# Designing a minibinder against proteasome subunit beta

The target was proteasome subunit beta, from Opisthokonta.

Target sequence: MAGGMECLIGMKFDSFVILAHDNSAGRSVLMMKQDQDKLVRLDDRLGMVVCGEAGDTAYFGEYIQKNVALYRVRNGYELSPHAAANFTRLELAESIRSRSPQAVNLLLGGFDAKEAKTHLYYLDYLGTMADVPYGAHGYGSYFTLGTLDRYHRPDMSEEEGVHLLEKCVREIQLRFLINLASFSYYIISTEGFSDRRIITVGDIKTADKMTSETPAAMATS

Starting binder sequence: GDARAEHQQAFAEIIRAVQRMLLRMFQEGLFDDTEEASRFRRAIERELLREFERHGGDADELRERAREIRRRNLREYLGDDAFEDFLD

Predicted starting complex, target first:
């Protein structure tokens, strides 16, 4: 049995998208293995972070990746982020009606070079798709969406976006208190993907706290 | 420590049970569409997250409250007759 709990966070900005995930894997919340990459790259400026049943996430991620690549080869141009999201949703919707539903949740996003525009889509295993400025899956979604509602602005810089992500991670740690050692994130822009970056628990600077939004009691759970 | 880890593991098991319930409800045609199913899922999970936060360190209490939350939400959604039929 997969014993880990998972969290996905996504944020869309005017010129870039952040896709983030916790690094837990395996059967133990004590986390002897804490470095699992949950990003699936679909194209040069398009990716998704996935979570769910372990076998399902690997299979489904690879399936979508291969079909997006095949589309590009057959047609001579890449799928748009919207088209990739709709294909992914259709596959999830067909899966729920099958004998072996794929229990996968995901955030799909990136930069559409033709439109010069960022996109972020929330998808769940029940076949829902929503175009969102930010989204989350898993145990941290309750704690982070309020913070994102309050602080997210589309015109944030990459540094500001990463600081917002760090605040979300800290709120998860303070309130949910799982054996979560780290999160990974990627920045996707017209330049493509950043390298994989890590946020470890304790790296969040005190100067970044949002005192007007986080009551002292909530910050010390 | 061990109580916290046990509490977190119980929450993961509870979420998986909700997933199984929702998949069964969907396959039995009990939702009008996927959006309705997803709203129902999110409402239950939000309530469960609140209980997880409230009862840290007590996995047995969490399991009992989760059962109550799941049954109440299911009954409210389906109505009394369909709820009893669904329970087996």
């Amino acid at each position: 049995m997969a014993g880990g709990m998972e969290c996905l966070i996504g944020m869309k900005f005017d010129s870039f998208v952040i896709l983030a995930h916790d690094n837990s894997a395996g059967r133990s919340v004590l986390m002897m293995k804490q470095d699992q990459d949950k990003l699936v790259r679909l194209d040069d400026r398009l990716g998704m972070v996935v979570c769910g049943e372990a076998g399902d996430t690997a299979y489904f991620g690879e399936y979508i990746q291969k079909n997006v690549a095949l589309y590009r080869v057959r047609n001579g141009y890449e799928l748009s982020p919207h088209a990739a999201a709709n294909f992914t949703r259709l596959e999830l919707a067909e899966s729920i009606r099958s004998r072996s539903p794929q229990a996968v949740n995901l955030l799909l996003g990136g930069f559409d070079a033709k439109e010069a525009k960022t996109h972020l889509y929330y998808l769940d295993y029940l076949g829902t798709m929503a175009d969102v400025p930010y989204g989350a899956h898993g145990y941290g979604s309750y704690f982070t969406l309020g913070t994102l509602d309050r602080y997210h602005r589309p015109d944030m810089s990459e540094e500001e976006g990463v600081h917002l992500l760090e605040k979300c991670v800290r709120e998860i740690q303070l309130r949910f208190l799982i054996n979560l050692a780290s999160f990974s994130y990627y920045i996707i822009s017209t330049e493509g993907f950043s390298d994989r970056r890590i946020i470890t628990v304790g790296d969040i600077k005190t100067a970044d706290k949002m005192t007007s939004e986080t009551p002292a009691a909530m910050a010390t759970s | 420590g061990d109580a916290r880890a046990e509490h977190q593991q119980a929450f993961a098991e509870i979420i998986r049970a909700v997933q199984r319930m929702l998949l069964r409800m969907f396959q039995e045609g009990l939702f009008d569409d996927t959006e309705e199913a997803s709203r129902f899922r999110r409402a239950i999970e939000r309530e469960l997250l609140r209980e997880f936060e409230r009862h840290g360190g007590d996995a047995d209490e969490l399991r009992e409250r989760a059962r109550e939350i799941r049954r109440r939400n299911l009954r409210e959604y389906l109505g009394d007759d369909a709820f009893e039929d669904f329970l087996d």

All structures and binding effects described here came from computer prediction, so they are presumably sensible estimates, but none was measured.

## The two helices and the surface around target Y125

We began with A to T at position 17, in the binder's first helix, where the alanine made no lasting contact with the target. The predicted binding was essentially unchanged. The threonine found no partner either, and we kept the starting sequence as the working design.

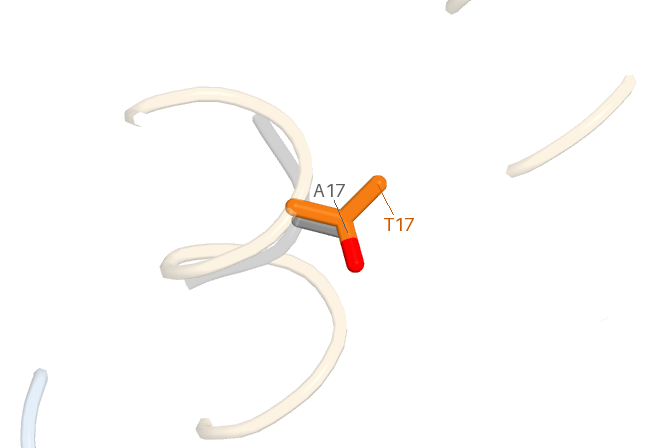
A to T at binder position 17, with the old side chain in gray and the new one in orange; target residues, blue in these close-ups, are too distant to appear here. The close-ups each come from a single predicted structure, whose polar contacts are dashed; some don't hold up in repeat predictions, and the text doesn't count them.

Next came H to A at position 7, another first-helix residue with no stable hold on the target. This gave a predicted gain, and A7 entered the working design. The alanine made no stable contact either, so the contacts did not explain the result. Alanine suits a helix well and may have steadied the fold.

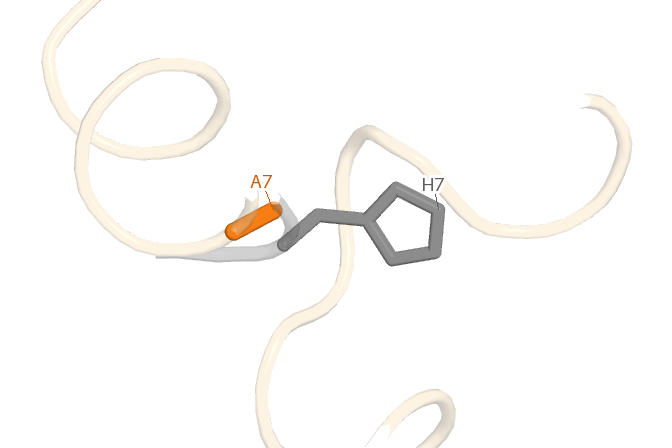
H to A at binder position 7, with no target residue near enough to be drawn.

One variant combined L to A at position 22 with R to A at position 41. Binder L22 only grazed target Y125. Binder R41, in the second helix, formed a salt bridge with target D124 and lay against Y125 and L126. The predicted loss was large, and the binder could no longer be placed reliably, so we discarded the pair. Removing an arginine that supplied both charge and a long contact surface seemed the likelier cause, although this variant could not separate the two substitutions.

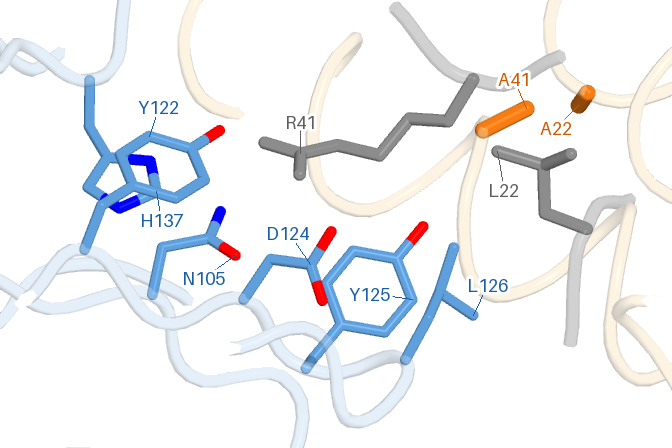
R to A at binder position 41 and L to A at position 22, overlaid on the earlier pose near target D124, Y125 and L126.

We then paired Q to M at position 8 with E to A at position 53. Binder Q8 brushed target M5 and I178, while binder E53 rested on target F143. The modelled interaction stayed about as strong, and neither substitution was kept. The methionine settled against I178 and the alanine still reached F143, which suggested that this contact did not require a long acidic side chain.

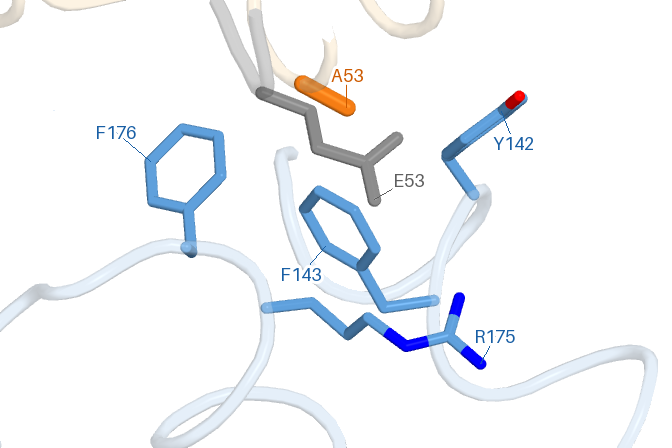
E to A at binder position 53, near target Y142, F143, R175 and F176.

Q to R at position 19 replaced a first-helix glutamine that leaned on target Y125. The modelled interaction got stronger, and we carried R19 forward. The arginine kept the Y125 contact, extended to target G52 and A103, and formed a salt bridge with the target's E53, although binder F26 lost touch with target R97. Its length and positive charge probably suited a site with an acidic group lying beyond the tyrosine ring.

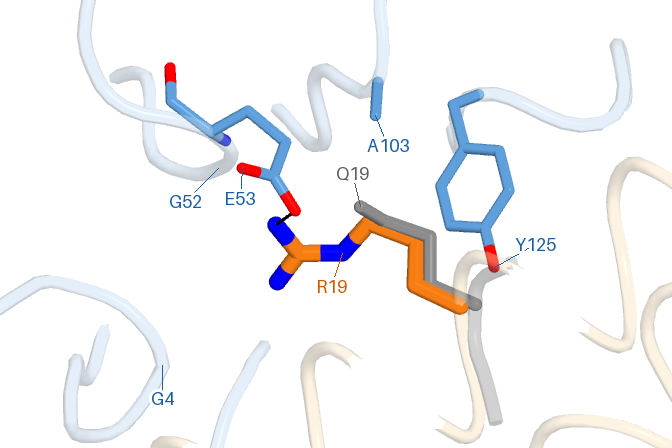
Q to R at binder position 19, with target G52, E53, A103 and Y125.

## Along the interface, from target I96 to L177

The next variant had L to Q at position 23 and L to F at position 49. Binder L23 touched target I96, P101 and Y125, while binder L49 sat among the target's aromatic Y139, Y142 and F176. Together they produced a predicted gain, and both joined the working design. Binder Q23 retained I96 and Y125, and F49 kept all three aromatic neighbors while adding G138. Elsewhere, binder S38 lost a hydrogen bond to target T128. A broader ring plausibly filled the aromatic patch better, but neither substitution was tested alone.

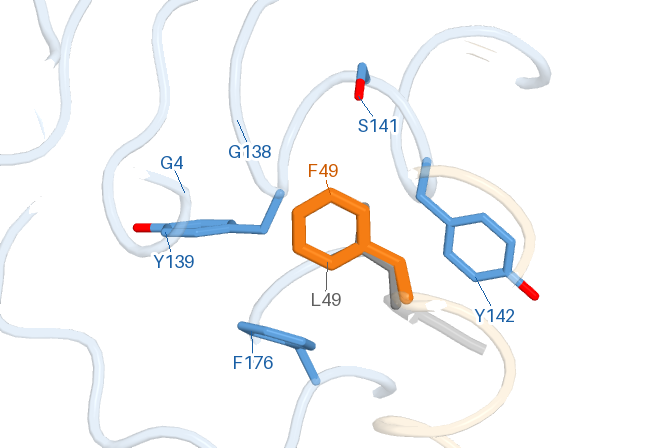
L to F at binder position 49, among target G138, Y139, Y142 and F176.

We returned to L to A at position 22, now by itself, with the leucine still only skimming target Y125. There was no appreciable predicted change, so L22 stayed. The alanine skimmed the same tyrosine. Binder R19 lost its salt bridge but gained a backbone hydrogen bond with target Y125, one of several shifts that may have offset each other. This result pointed to the removal of binder R41 as the likely source of the earlier large loss.

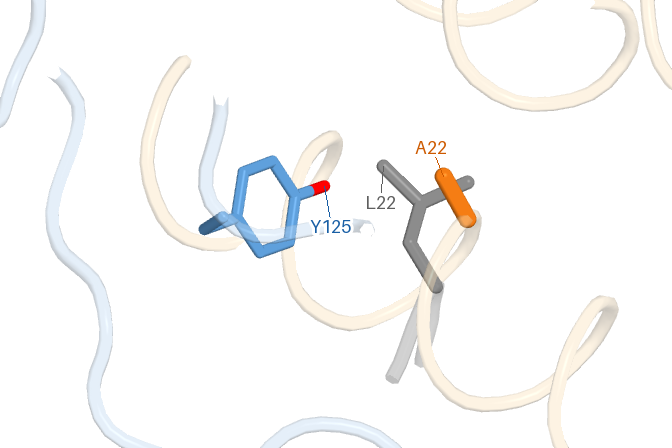
L to A at binder position 22, beside target Y125.

R to Y at position 4 came together with R to F at position 42. Both arginines made only glancing contacts, binder R4 with target L177 and binder R42 with target Y122. The modelled interaction got weaker, and we left the pair behind. The tyrosine lay against target L177 and I178, but the phenylalanine merely brushed target L145. Contacts also disappeared between binder Q8 and target I178, Q23 and Y125, and R41 and D124. The new rings may have disturbed more than they added, though we could not assign the loss to either one.

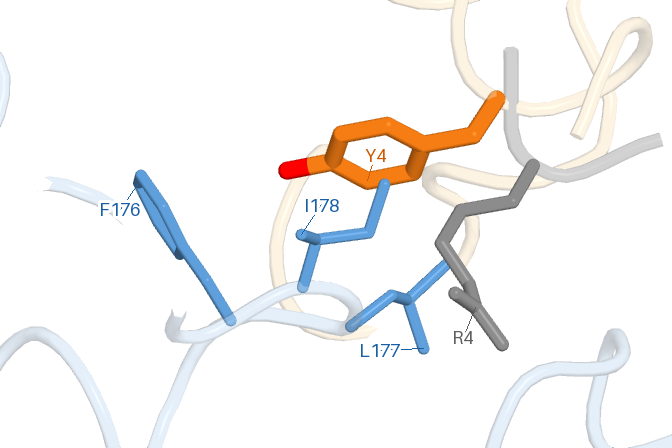
R to Y at binder position 4, near target F176, L177 and I178.

We then tried F to L at position 11 with T to H at position 34. Binder F11 rested on target M5. Binder T34, in the second helix, touched target G127 and T128 and made a backbone hydrogen bond with T128. The result was a predicted gain, and the working design took both substitutions. Binder L11 kept the M5 contact. Binder H34 lay against target A93 and G127 and hydrogen-bonded to R97 and the backbone of L126, while binder L22 and A37 also came to rest on L126. A histidine ring can both donate and accept hydrogen bonds, which made it an attractive explanation, but its contribution was not isolated.

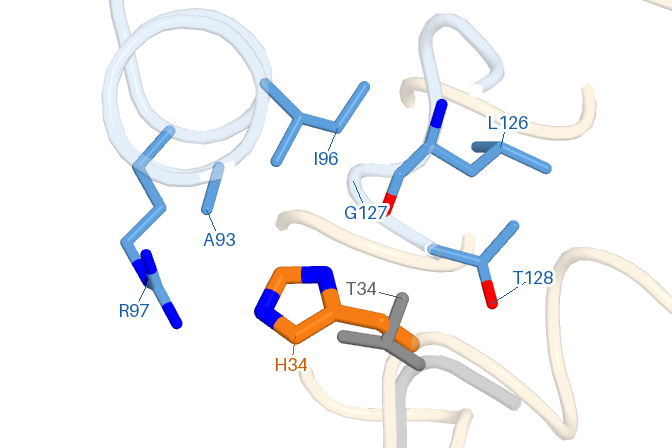
T to H at binder position 34, with target A93, R97, L126, G127 and T128.

L to W at position 22 altered the leucine that now lay against target L126. A large predicted loss followed, and we rejected the variant. No dependable bound arrangement emerged, so there were no new contacts to interpret. Since alanine had been tolerated here, the likely problem was too little room for tryptophan's double ring.

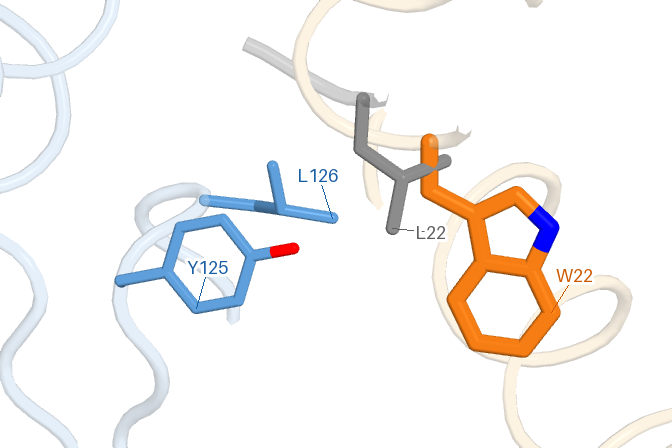
L to W at binder position 22, next to target Y125 and L126.

## The binder's N-terminal end

A to R at position 5 changed a binder residue with no persistent target contact. Predicted binding held level, and we retained the alanine. The new arginine also lacked a partner, probably remaining exposed to solvent, although neighboring binder R4 gained a hydrogen bond to the backbone of target L177.

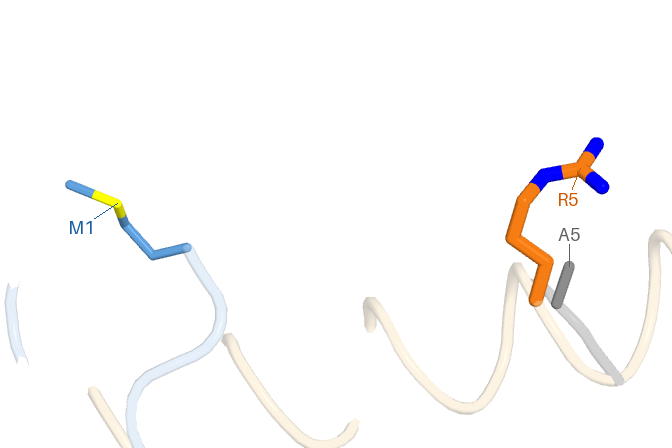
A to R at binder position 5, near target M1.

With A to N at position 12, we replaced an alanine at the fringe of target G3 and M5. This brought neither a predicted gain nor a loss, and it was not adopted. The asparagine hydrogen-bonded to the backbone of G3, while binder F49 lost contact with target F176. An exposed hydrogen bond often adds little because it replaces one with water, and that may have applied here.

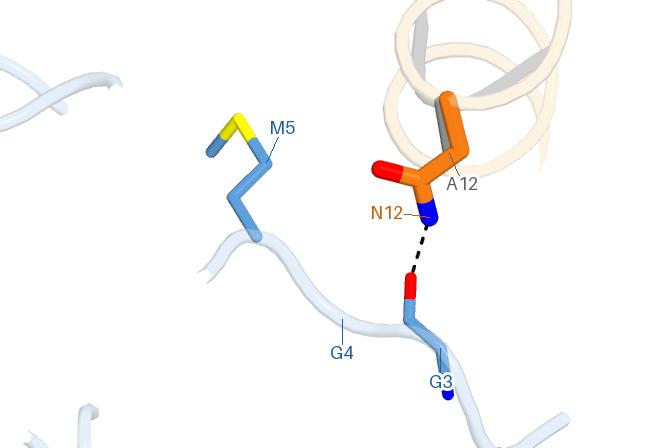
A to N at binder position 12, alongside target G3, G4 and M5.

Q to F at position 8 replaced a glutamine then resting on target I178. The modelled interaction remained much the same, so Q8 stayed. The phenylalanine reached target M5, V29, Y139, F176 and I178. That broad hydrophobic contact looked chemically suitable, and the contacts did not explain why it brought no benefit.

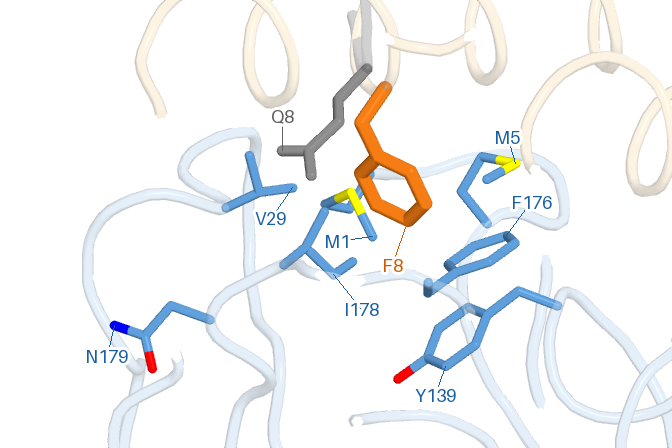
Q to F at binder position 8, surrounded by target M5, V29, Y139, F176 and I178.

## Around target D124, L126 and Y142

In the second helix, we combined A to L at position 37 with S to N at position 38. Binder A37 sat against target L126, and binder S38 hydrogen-bonded to target D124 while touching T128. The modelled interaction got far weaker, with no trustworthy placement of the binder, and both small residues were retained. Each substitution added bulk where the helix approached the target closely. Crowding was therefore a reasonable inference, though either substitution or both could have been responsible.

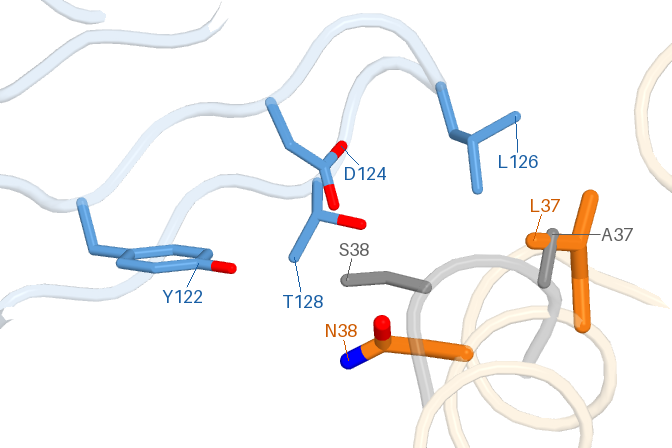
A to L at binder position 37 and S to N at position 38, facing target Y122, D124, L126 and T128.

Another variant joined L to A at position 22 with R to K at position 50. Binder L22 touched target L126, and binder R50 lay on target Y142. The prediction hardly moved, and the working design stayed as it was. The alanine kept only faint contact with target Y125 and L126, while the lysine preserved the Y142 contact. Either long, positively charged side chain could apparently lie along that ring, and position 22 again tolerated a smaller residue.

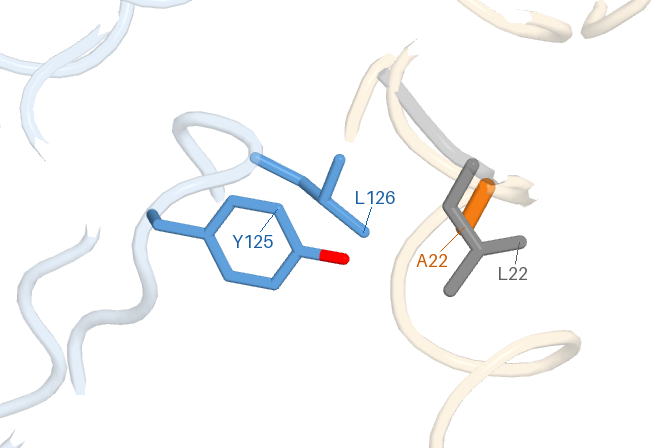
L to A at binder position 22, near target Y125 and L126.

## The edge near target M5 and L177

G to R at position 56 fell in a binder loop, where the glycine had no regular target partner. Predicted binding was about equal, and we kept the glycine. The arginine reached target L177, but a flexible side chain touching the rim probably contributed little.

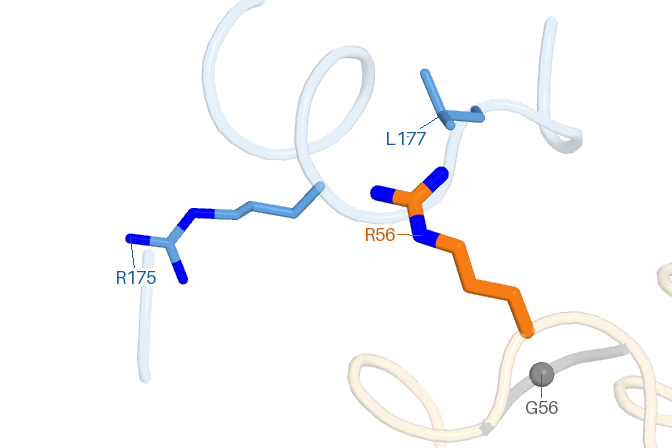
G to R at binder position 56, near target R175 and L177.

We also made Q to E at position 8 with Q to A at position 9. These binder glutamines touched target I178 and M1, respectively. Again the modelled interaction was little altered, and neither substitution was carried forward. The glutamate touched target M5 and I178, while the alanine let go of M1. That contact appeared dispensable, and position 8 had now accommodated methionine, phenylalanine and glutamate without a clear preference.

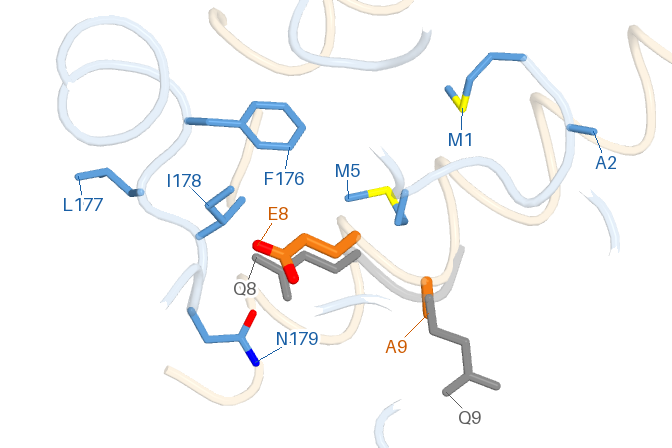
Q to E at binder position 8 and Q to A at position 9, near target M1, M5 and I178.

L to A at position 11 shortened the binder side chain resting on target M5. No clear predicted gain or loss resulted, and L11 remained. The alanine still touched M5, and binder Q8 picked up target L177, while binder F49 and F52 lost target F176. The M5 contact seemed not to need a large side chain.

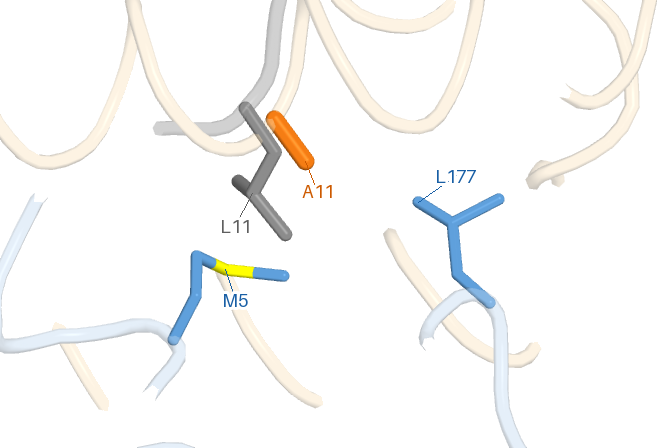
L to A at binder position 11, with target M5 and L177.

## The interface as a whole

The best design carried six substitutions: H to A at position 7, F to L at position 11, Q to R at position 19, L to Q at position 23, T to H at position 34 and L to F at position 49. Its predicted gain over the start was large, and its interface was modelled with confidence.

Final binder sequence: GDARAEAQQALAEIIRAVRRMLQRMFQEGLFDDHEEASRFRRAIERELFREFERHGGDADELRERAREIRRRNLREYLGDDAFEDFLD

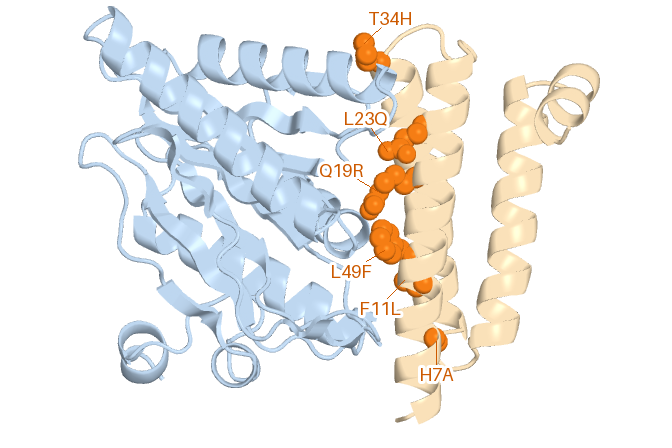
The final complex, with the target in pale blue, the binder in pale orange and side chains that differ from the start as orange spheres.

The predictions favored a close fit around target D124, Y125 and L126. That meant a long, positively charged arginine at binder position 41 to pair with D124, another at 19 to reach the target's E53, and small residues at 37 and 38. Alanine at binder position 7 was also favored, despite having no direct contact.

On one side, the preferred design placed a polar ring, binder H34, between target R97 and the L126 backbone, while binder Q23, F26 and Q27 engaged target I96. On the other, it set an aromatic ring, binder F49, among target Y139, Y142 and F176. The support for H34, Q23 and F49 came only from paired substitutions, and F26 and Q27 were never varied.

Extra contacts from binder positions 8, 12 and 56 brought no predicted benefit. The predictions argued against aromatic replacements at 4 and 42 together, and most strongly against tryptophan at 22, enlarging 37 and 38 together, and, by inference, removing the arginine at 41.